Engineer: The target is a protein adenylyltransferase, or possibly one domain of it. Its site combines aromatic and aliphatic side chains on helices with acidic ones on nearby strands and loops.

Target sequence: MTNLLESQREAIAKACSQHGVRRLDVFGSALRDDFHPEESDVDLLVEFALMDGYARVDAYFGLLEDLRDILGRKVDLVIAGAVKNRYIVRDIEKTKQILYAA

Starting minibinder, 89 residues: MSLKEQIRAKEAEIRELRRQIAALQSDLQRKKDAFNAGPRALRGDGRKQERLKAAAEGPFDREMGQIEERVNRLKNAKWELRKLLKLAQ

Modelled complex:
Amino acid sequence: MTNLLESQREAIAKACSQHGVRRLDVFGSALRDDFHPEESDVDLLVEFALMDGYARVDAYFGLLEDLRDILGRKVDLVIAGAVKNRYIVRDIEKTKQILYAA
Amino acid sequence: MSLKEQIRAKEAEIRELRRQIAALQSDLQRKKDAFNAGPRALRGDGRKQERLKAAAEGPFDREMGQIEERVNRLKNAKWELRKLLKLAQ
């Protein structure tokens, strides 16, 4: 999985820039040996720039569509702060790898 | 409940959450597309489009929150399934 992410960094950066993303990270199975190329989702953590609710919905779906097209698979796009379980938050913070920063 | 039964139950929970997320995403996408199509008939550079967007902001934020809540539950369930699968190896 990490080879695909590296090969697509320019496309990912362009999509992030177009949708007002401040930061995008990958976490979860895409970083582990148990990733299943045809079945595993790619877990991505996104921080958007400050924007109103309509613009944020537009950015969320636009980014999600673009990332699905770029990566050729299901994407779980998680907005920063949405995960509440502290054990899961800690695991994400320990394992995440940056893909894009504005 | 046996470990295999726990795994099957968690897999079913994950499938249901994905269906709910997909349904919520589809509904919100349709509402966004309908809003964009409607304001296109009202488009100008105008203050009317901005008022319509401002009025829609609350409902869009609420529906986005529903998606986020389901995604949170999905991440919890996937975390727990991974632990169950390690125990079953």
């Amino acid at each position: 999985m990490t080879n695909l992410l590296e090969s697509q960094r320019e496309a990912i950066a362009k999509a992030c820039s177009q949708h007002g993303v401040r930061r995008l990270d990958v976490f979860g199975s895409a970083l582990r040996d148990d990733f299943h190329p045809e079945e595993s989702d790619v877990d991505l953590l996104v921080e958007f720039a400050l924007m109103d609710g309509y613009a944020r919905v537009d950015a969320y779906f636009g980014l999600l569509e673009d990332l699905r097209d770029i990566l050729g698979r299901k994407v779980d796009l998680v907005i920063a702060g949405a995960v509440k379980n502290r054990y899961i938050v800690r695991d994400i913070e320990k394992t995440k790898q940056i893909l894009y920063a504005a | 409940m046996s470990l295999k039964e726990q795994i099957r139950a968690k897999e079913a929970e994950i499938r249901e959450l994905r269906r709910q997320i997909a349904a919520l995403q589809s509904d919100l996408q349709r509402k966004k597309d309908a809003f964009n199509a409607g304001p296109r008939a009202l488009r100008g550079d105008g203050r009317k489009q901005e008022r319509l967007k401002a009025a829609a902001e609350g409902p869009f934020d609420r529906e986005m929150g529903q998606i986020e809540e389901r995604v949170n539950r999905l991440k919890n369930a996937k975390w727990e399934l991974r632990k169950l699968l390690k125990l079953a190896q």

Analyst: The binder lays two helices across that site. Every structure and outcome here is computed from models of the complex, with nothing measured. Each step is compared with the baseline, the best design so far.

Engineer: What does K75R do in the binder's second helix?

Analyst: Predicted affinity is higher, and it becomes the baseline. Arginine keeps lysine's salt bridges to target Asp43 and Asp76 and also reaches target Phe27 and Val83. That added nonpolar contact may explain the gain.

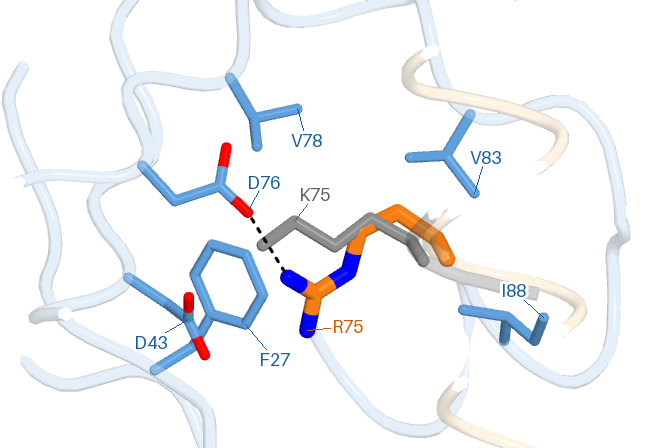
K75R, with the old side chain gray, the new one orange, and target residues including Phe27, Asp43, Asp76 and Val83 blue. In every panel, a dashed line is a polar contact in that particular model; only those that persist from model to model count as bonds in the text.

Engineer: And F35V, in the first helix?

Analyst: It is predicted to be very damaging. Binder Phe35 rests against target Tyr54, and with valine no reliable complex emerges. Valine is probably too short to replace the ring.

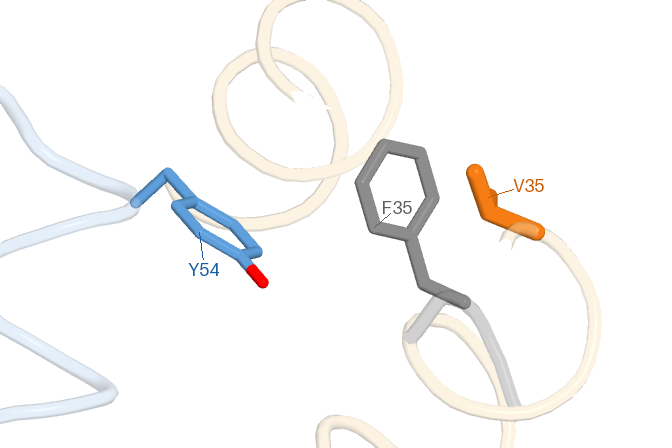
F35V laid onto the earlier design's pose, beside target Tyr54.

Engineer: What about L74I, in the second helix?

Analyst: Computed binding goes down sharply. Binder Leu74 only grazes target Asp76, yet isoleucine leaves the binder's placement uncertain. The contacts don't explain this.

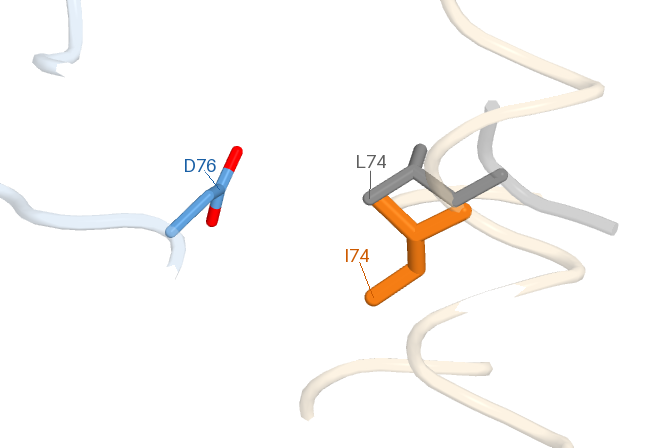
L74I beside target Asp76.

Engineer: How does K32Y fare in the first helix?

Analyst: Predicted affinity is far lower. Binder Lys32 lies against target Val57 and pairs with target Asp58, while the tyrosine variant has no dependable pose. Lost charge or added bulk could be responsible.

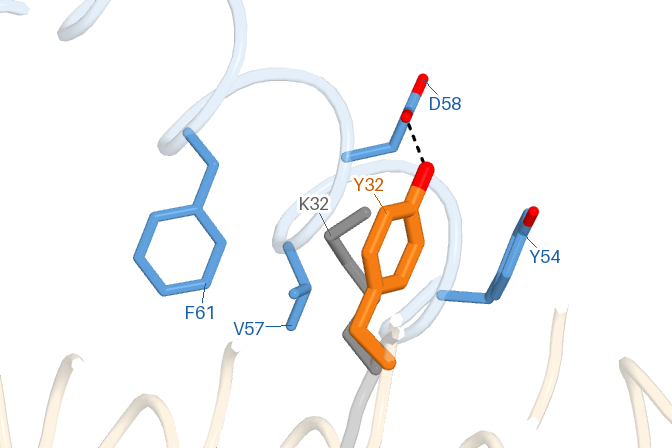
K32Y with target Tyr54, Val57, Asp58 and Phe61.

Engineer: And E57A, in the second helix?

Analyst: This substitution is predicted to be helpful and is carried forward. Glutamate hydrogen-bonds to the backbone of target Gly53 but sits near the like charge of target Asp52. Alanine retains only the Asp52 contact, while binder Met64 and Glu68 pick up target Ile79. Relieving the repulsion seems worth more than the hydrogen bond.

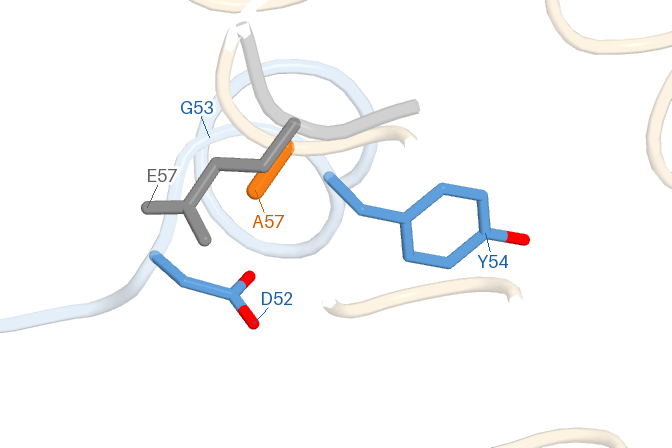
E57A with target Asp52, Gly53 and Tyr54.

Engineer: What comes of E68H, further along that helix?

Analyst: It is predicted to be very harmful. Histidine still touches target Ile79 and Ala82 but lacks glutamate's salt bridge to target Arg56, a likely cause. Binder Met64 also loses target Ile79.

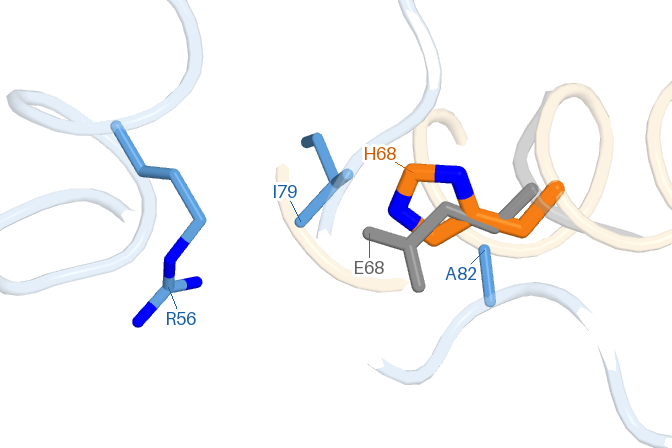
E68H with target Arg56, Ile79 and Ala82.

Engineer: And F60V, in the same helix?

Analyst: Computed binding drops steeply. Binder Phe60 covers target Tyr54 and Val57, and the valine variant cannot be placed with confidence. A small side chain presumably leaves that nonpolar patch poorly covered.

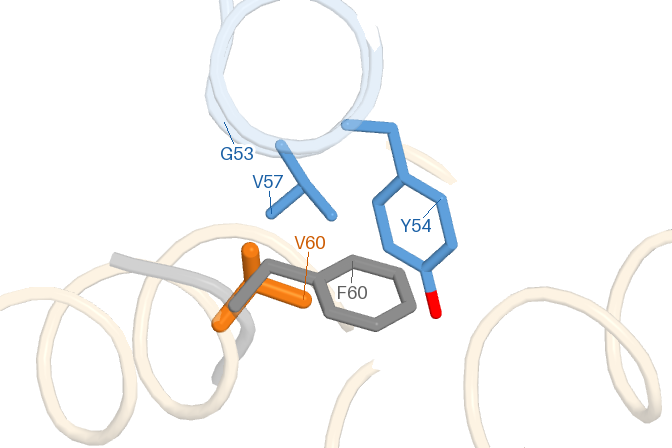
F60V with target Gly53, Tyr54 and Val57.

Engineer: What does K78M do, late in the second helix?

Analyst: Predicted affinity is much lower. Binder Lys78 forms a salt bridge with target Asp43. Methionine is similarly long but neutral, and gives no trustworthy pose, suggesting that the charge matters.

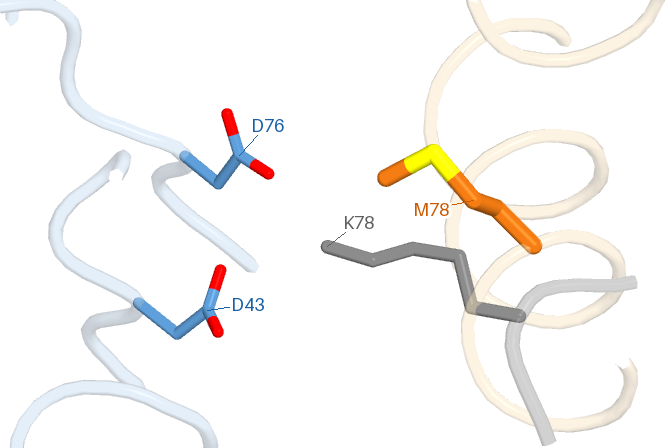
K78M with target Asp43 and Asp76.

Engineer: How about V71M, in the middle of that helix?

Analyst: This step is predicted to be highly damaging. Valine sits against target Val78, whereas methionine meets target Asp76 and Leu77 instead. Binder Met64 loses target Ile79, and binder Arg75 loses target Val83, so the longer chain may disturb a close fit.

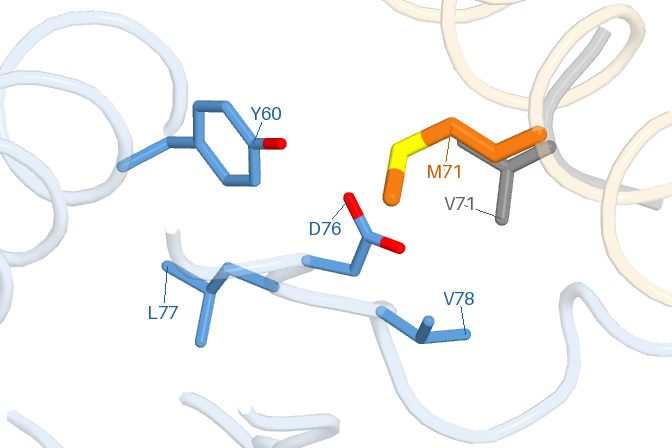
V71M with target Tyr60, Asp76, Leu77 and Val78.

Engineer: And P39L, in the first helix?

Analyst: Computed binding goes up, making this the baseline. Proline has no consistent target contact, but leucine reaches target Tyr54. It plausibly helps bury that ring alongside binder Phe35 and Phe60.

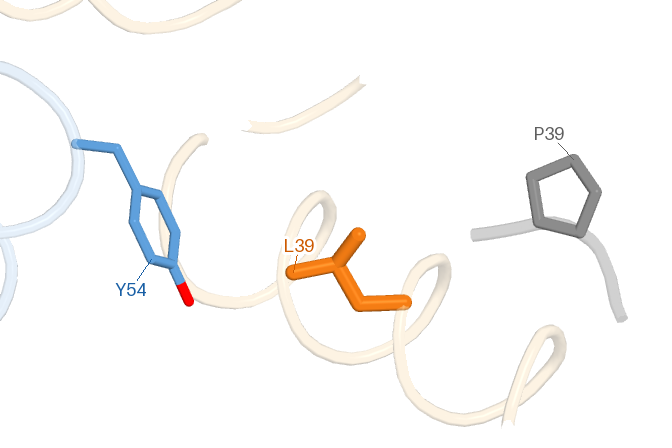
P39L beside target Tyr54, with the old binder laid onto the new pose.

Engineer: What follows from W79Y, in the second helix?

Analyst: Predicted affinity is far lower. Tryptophan spans target Ile88 and Asp91, while tyrosine touches only Ile88, and binder Met64 loses target Ile79. The larger ring system appears to cover this surface better.

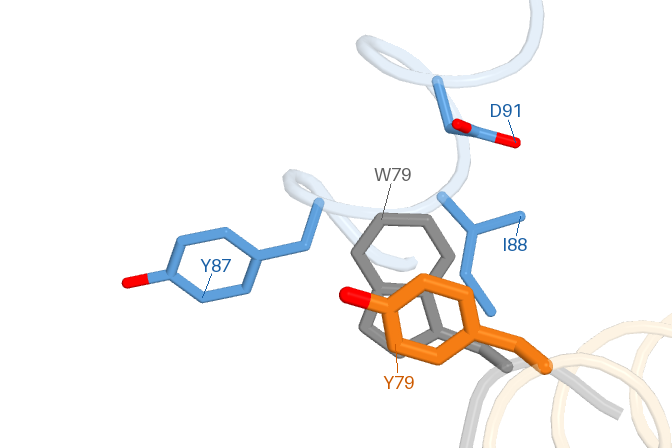
W79Y with target Tyr87, Ile88 and Asp91.

Engineer: And Q29S, in the first helix?

Analyst: It is predicted to be advantageous and joins the baseline. Both side chains touch target Phe61, but with serine, binder Arg18 and Lys78 gain salt bridges to target Asp76. Perhaps serine lets the helices settle more favorably.

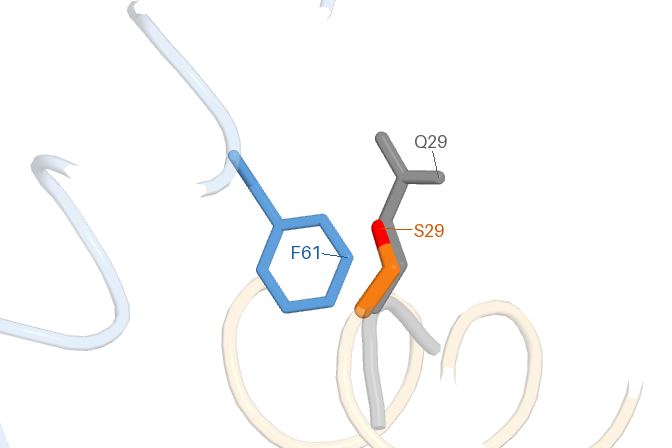
Q29S beside target Phe61.

Engineer: What about Q25Y, one turn away?

Analyst: Computed binding goes down a long way. Tyrosine keeps glutamine's hydrogen bond to target Tyr60 and contact with target Phe61, and adds packing against target Tyr60 and Leu64. However, binder Lys32 loses target Val57, and binder Asn36 loses its packing with target Tyr54 and hydrogen bond to target Asp58. The bulk may displace the rest of the helix.

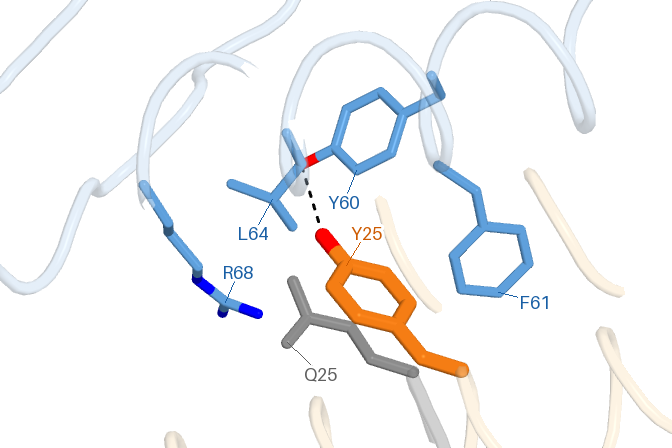
Q25Y with target Tyr60, Phe61, Leu64 and Arg68.

Engineer: How does N72R fare in the second helix?

Analyst: It is predicted to be strongly harmful. Arginine touches target Val83 and Lys84 but gives up asparagine's hydrogen bond to the Lys84 backbone, and some first-helix contacts disappear too. The short amide probably suits that backbone's position.

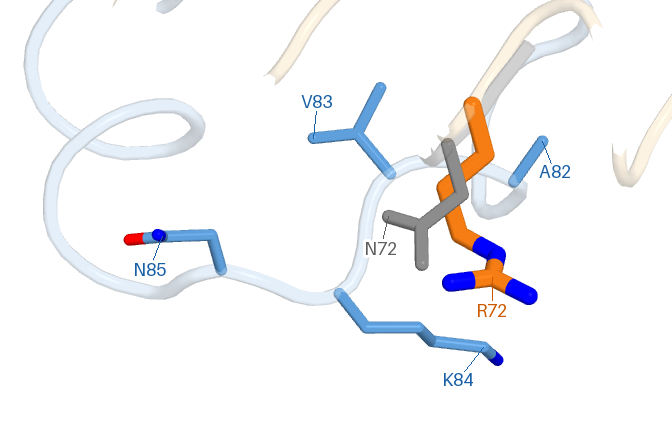
N72R with target Ala82, Val83, Lys84 and Asn85.

Engineer: And R82D, near that helix's end?

Analyst: It is predicted to be tolerated, with essentially no change, so the baseline keeps arginine. Binder Arg82 pairs with target Asp91 but lies near the like charge of target Arg32. Aspartate makes no lasting contact, so losing both attraction and repulsion may even out.

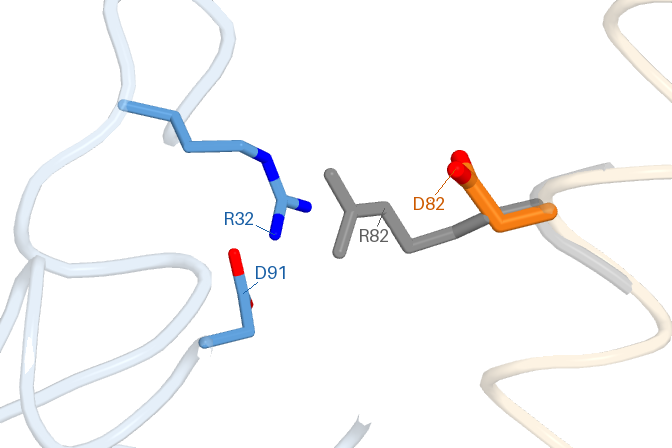
R82D with target Arg32 and Asp91.

Engineer: What does E68D do in the second helix?

Analyst: Predicted affinity is much lower. Aspartate keeps target Ala82 but loses target Ile79 and the salt bridge to target Arg56, while binder Leu39 and Met64 also lose contacts. Taken with histidine, this suggests the position needs both negative charge and reach.

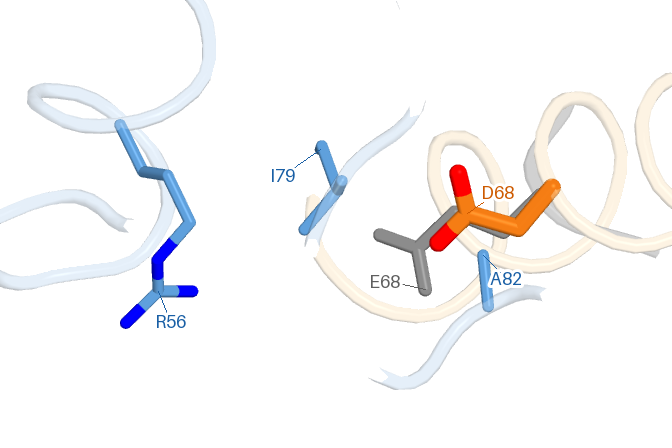
E68D with target Arg56, Ile79 and Ala82.

Engineer: And R75V, two turns along?

Analyst: It is predicted to be harmless, about level with the baseline, which stays. Valine gives up target Phe27 and the salt bridges to target Asp43 and Asp76, but keeps target Val83. That contact, which lysine lacks, may matter more than charge. New contacts elsewhere, including binder Asn76 with target Ile88, could also compensate.

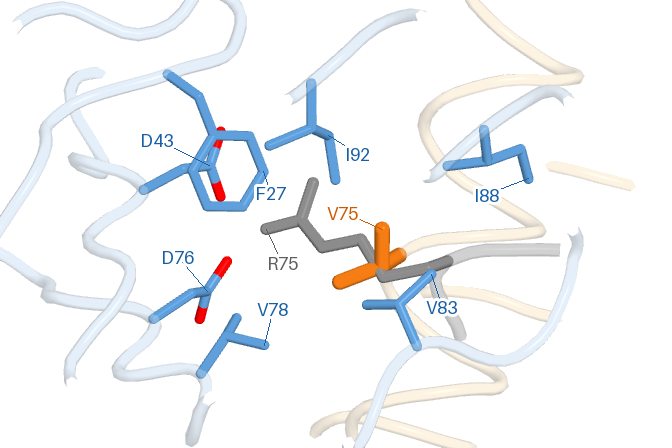
R75V with target residues including Phe27, Asp43, Asp76 and Val83.

Engineer: What about S29T, in the first helix?

Analyst: Computed binding falls sharply. Serine sits against target Phe61, whereas threonine only brushes it. Binder Met64 loses target Ile79, and binder Arg82 loses its salt bridge to target Asp91. Since glutamine also trails serine, the position may favor a small, unbranched residue.

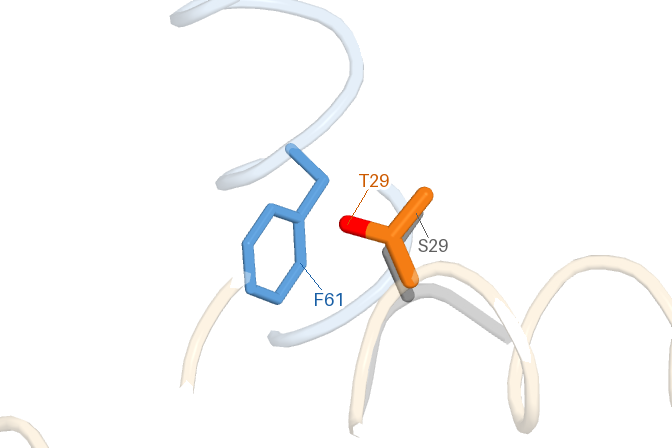
S29T beside target Phe61.

Engineer: Which design ranks highest overall?

Analyst: The one combining Q29S, P39L, E57A and K75R, with predicted affinity far higher than the start.

Its sequence: MSLKEQIRAKEAEIRELRRQIAALQSDLSRKKDAFNAGLRALRGDGRKQERLKAAAAGPFDREMGQIEERVNRLRNAKWELRKLLKLAQ

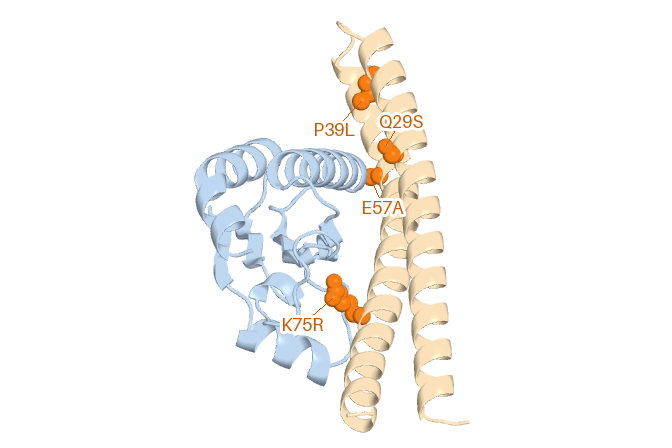
The whole final complex, with the target pale blue, the binder pale orange, and side chains that differ from the start as orange spheres.

Engineer: So what does this target want from a binder?

Analyst: The predictions favor large nonpolar side chains around target Tyr54, supplied by binder Phe35, Leu39 and Phe60. They also favor the binder's broad Trp79 against target Ile88 and its compact Val71 against target Val78.

The preferred polar pairings are binder Lys32 near target Asp58, binder Glu68 with target Arg56, binder Lys78 with target Asp43 and Asp76, and binder Asn72 with the backbone of target Lys84. On the binder, serine does best at 29, alanine beats glutamate at 57, arginine or valine serves at 75, and 82 accepts either charge.

They argue against an acid beside target Asp52, smaller replacements for the binder's interface aromatics, a shorter or neutral residue at 68, and extra bulk at 25, 29, 71 or 72. Even a conservative substitution, such as isoleucine for binder Leu74, can carry a large predicted cost.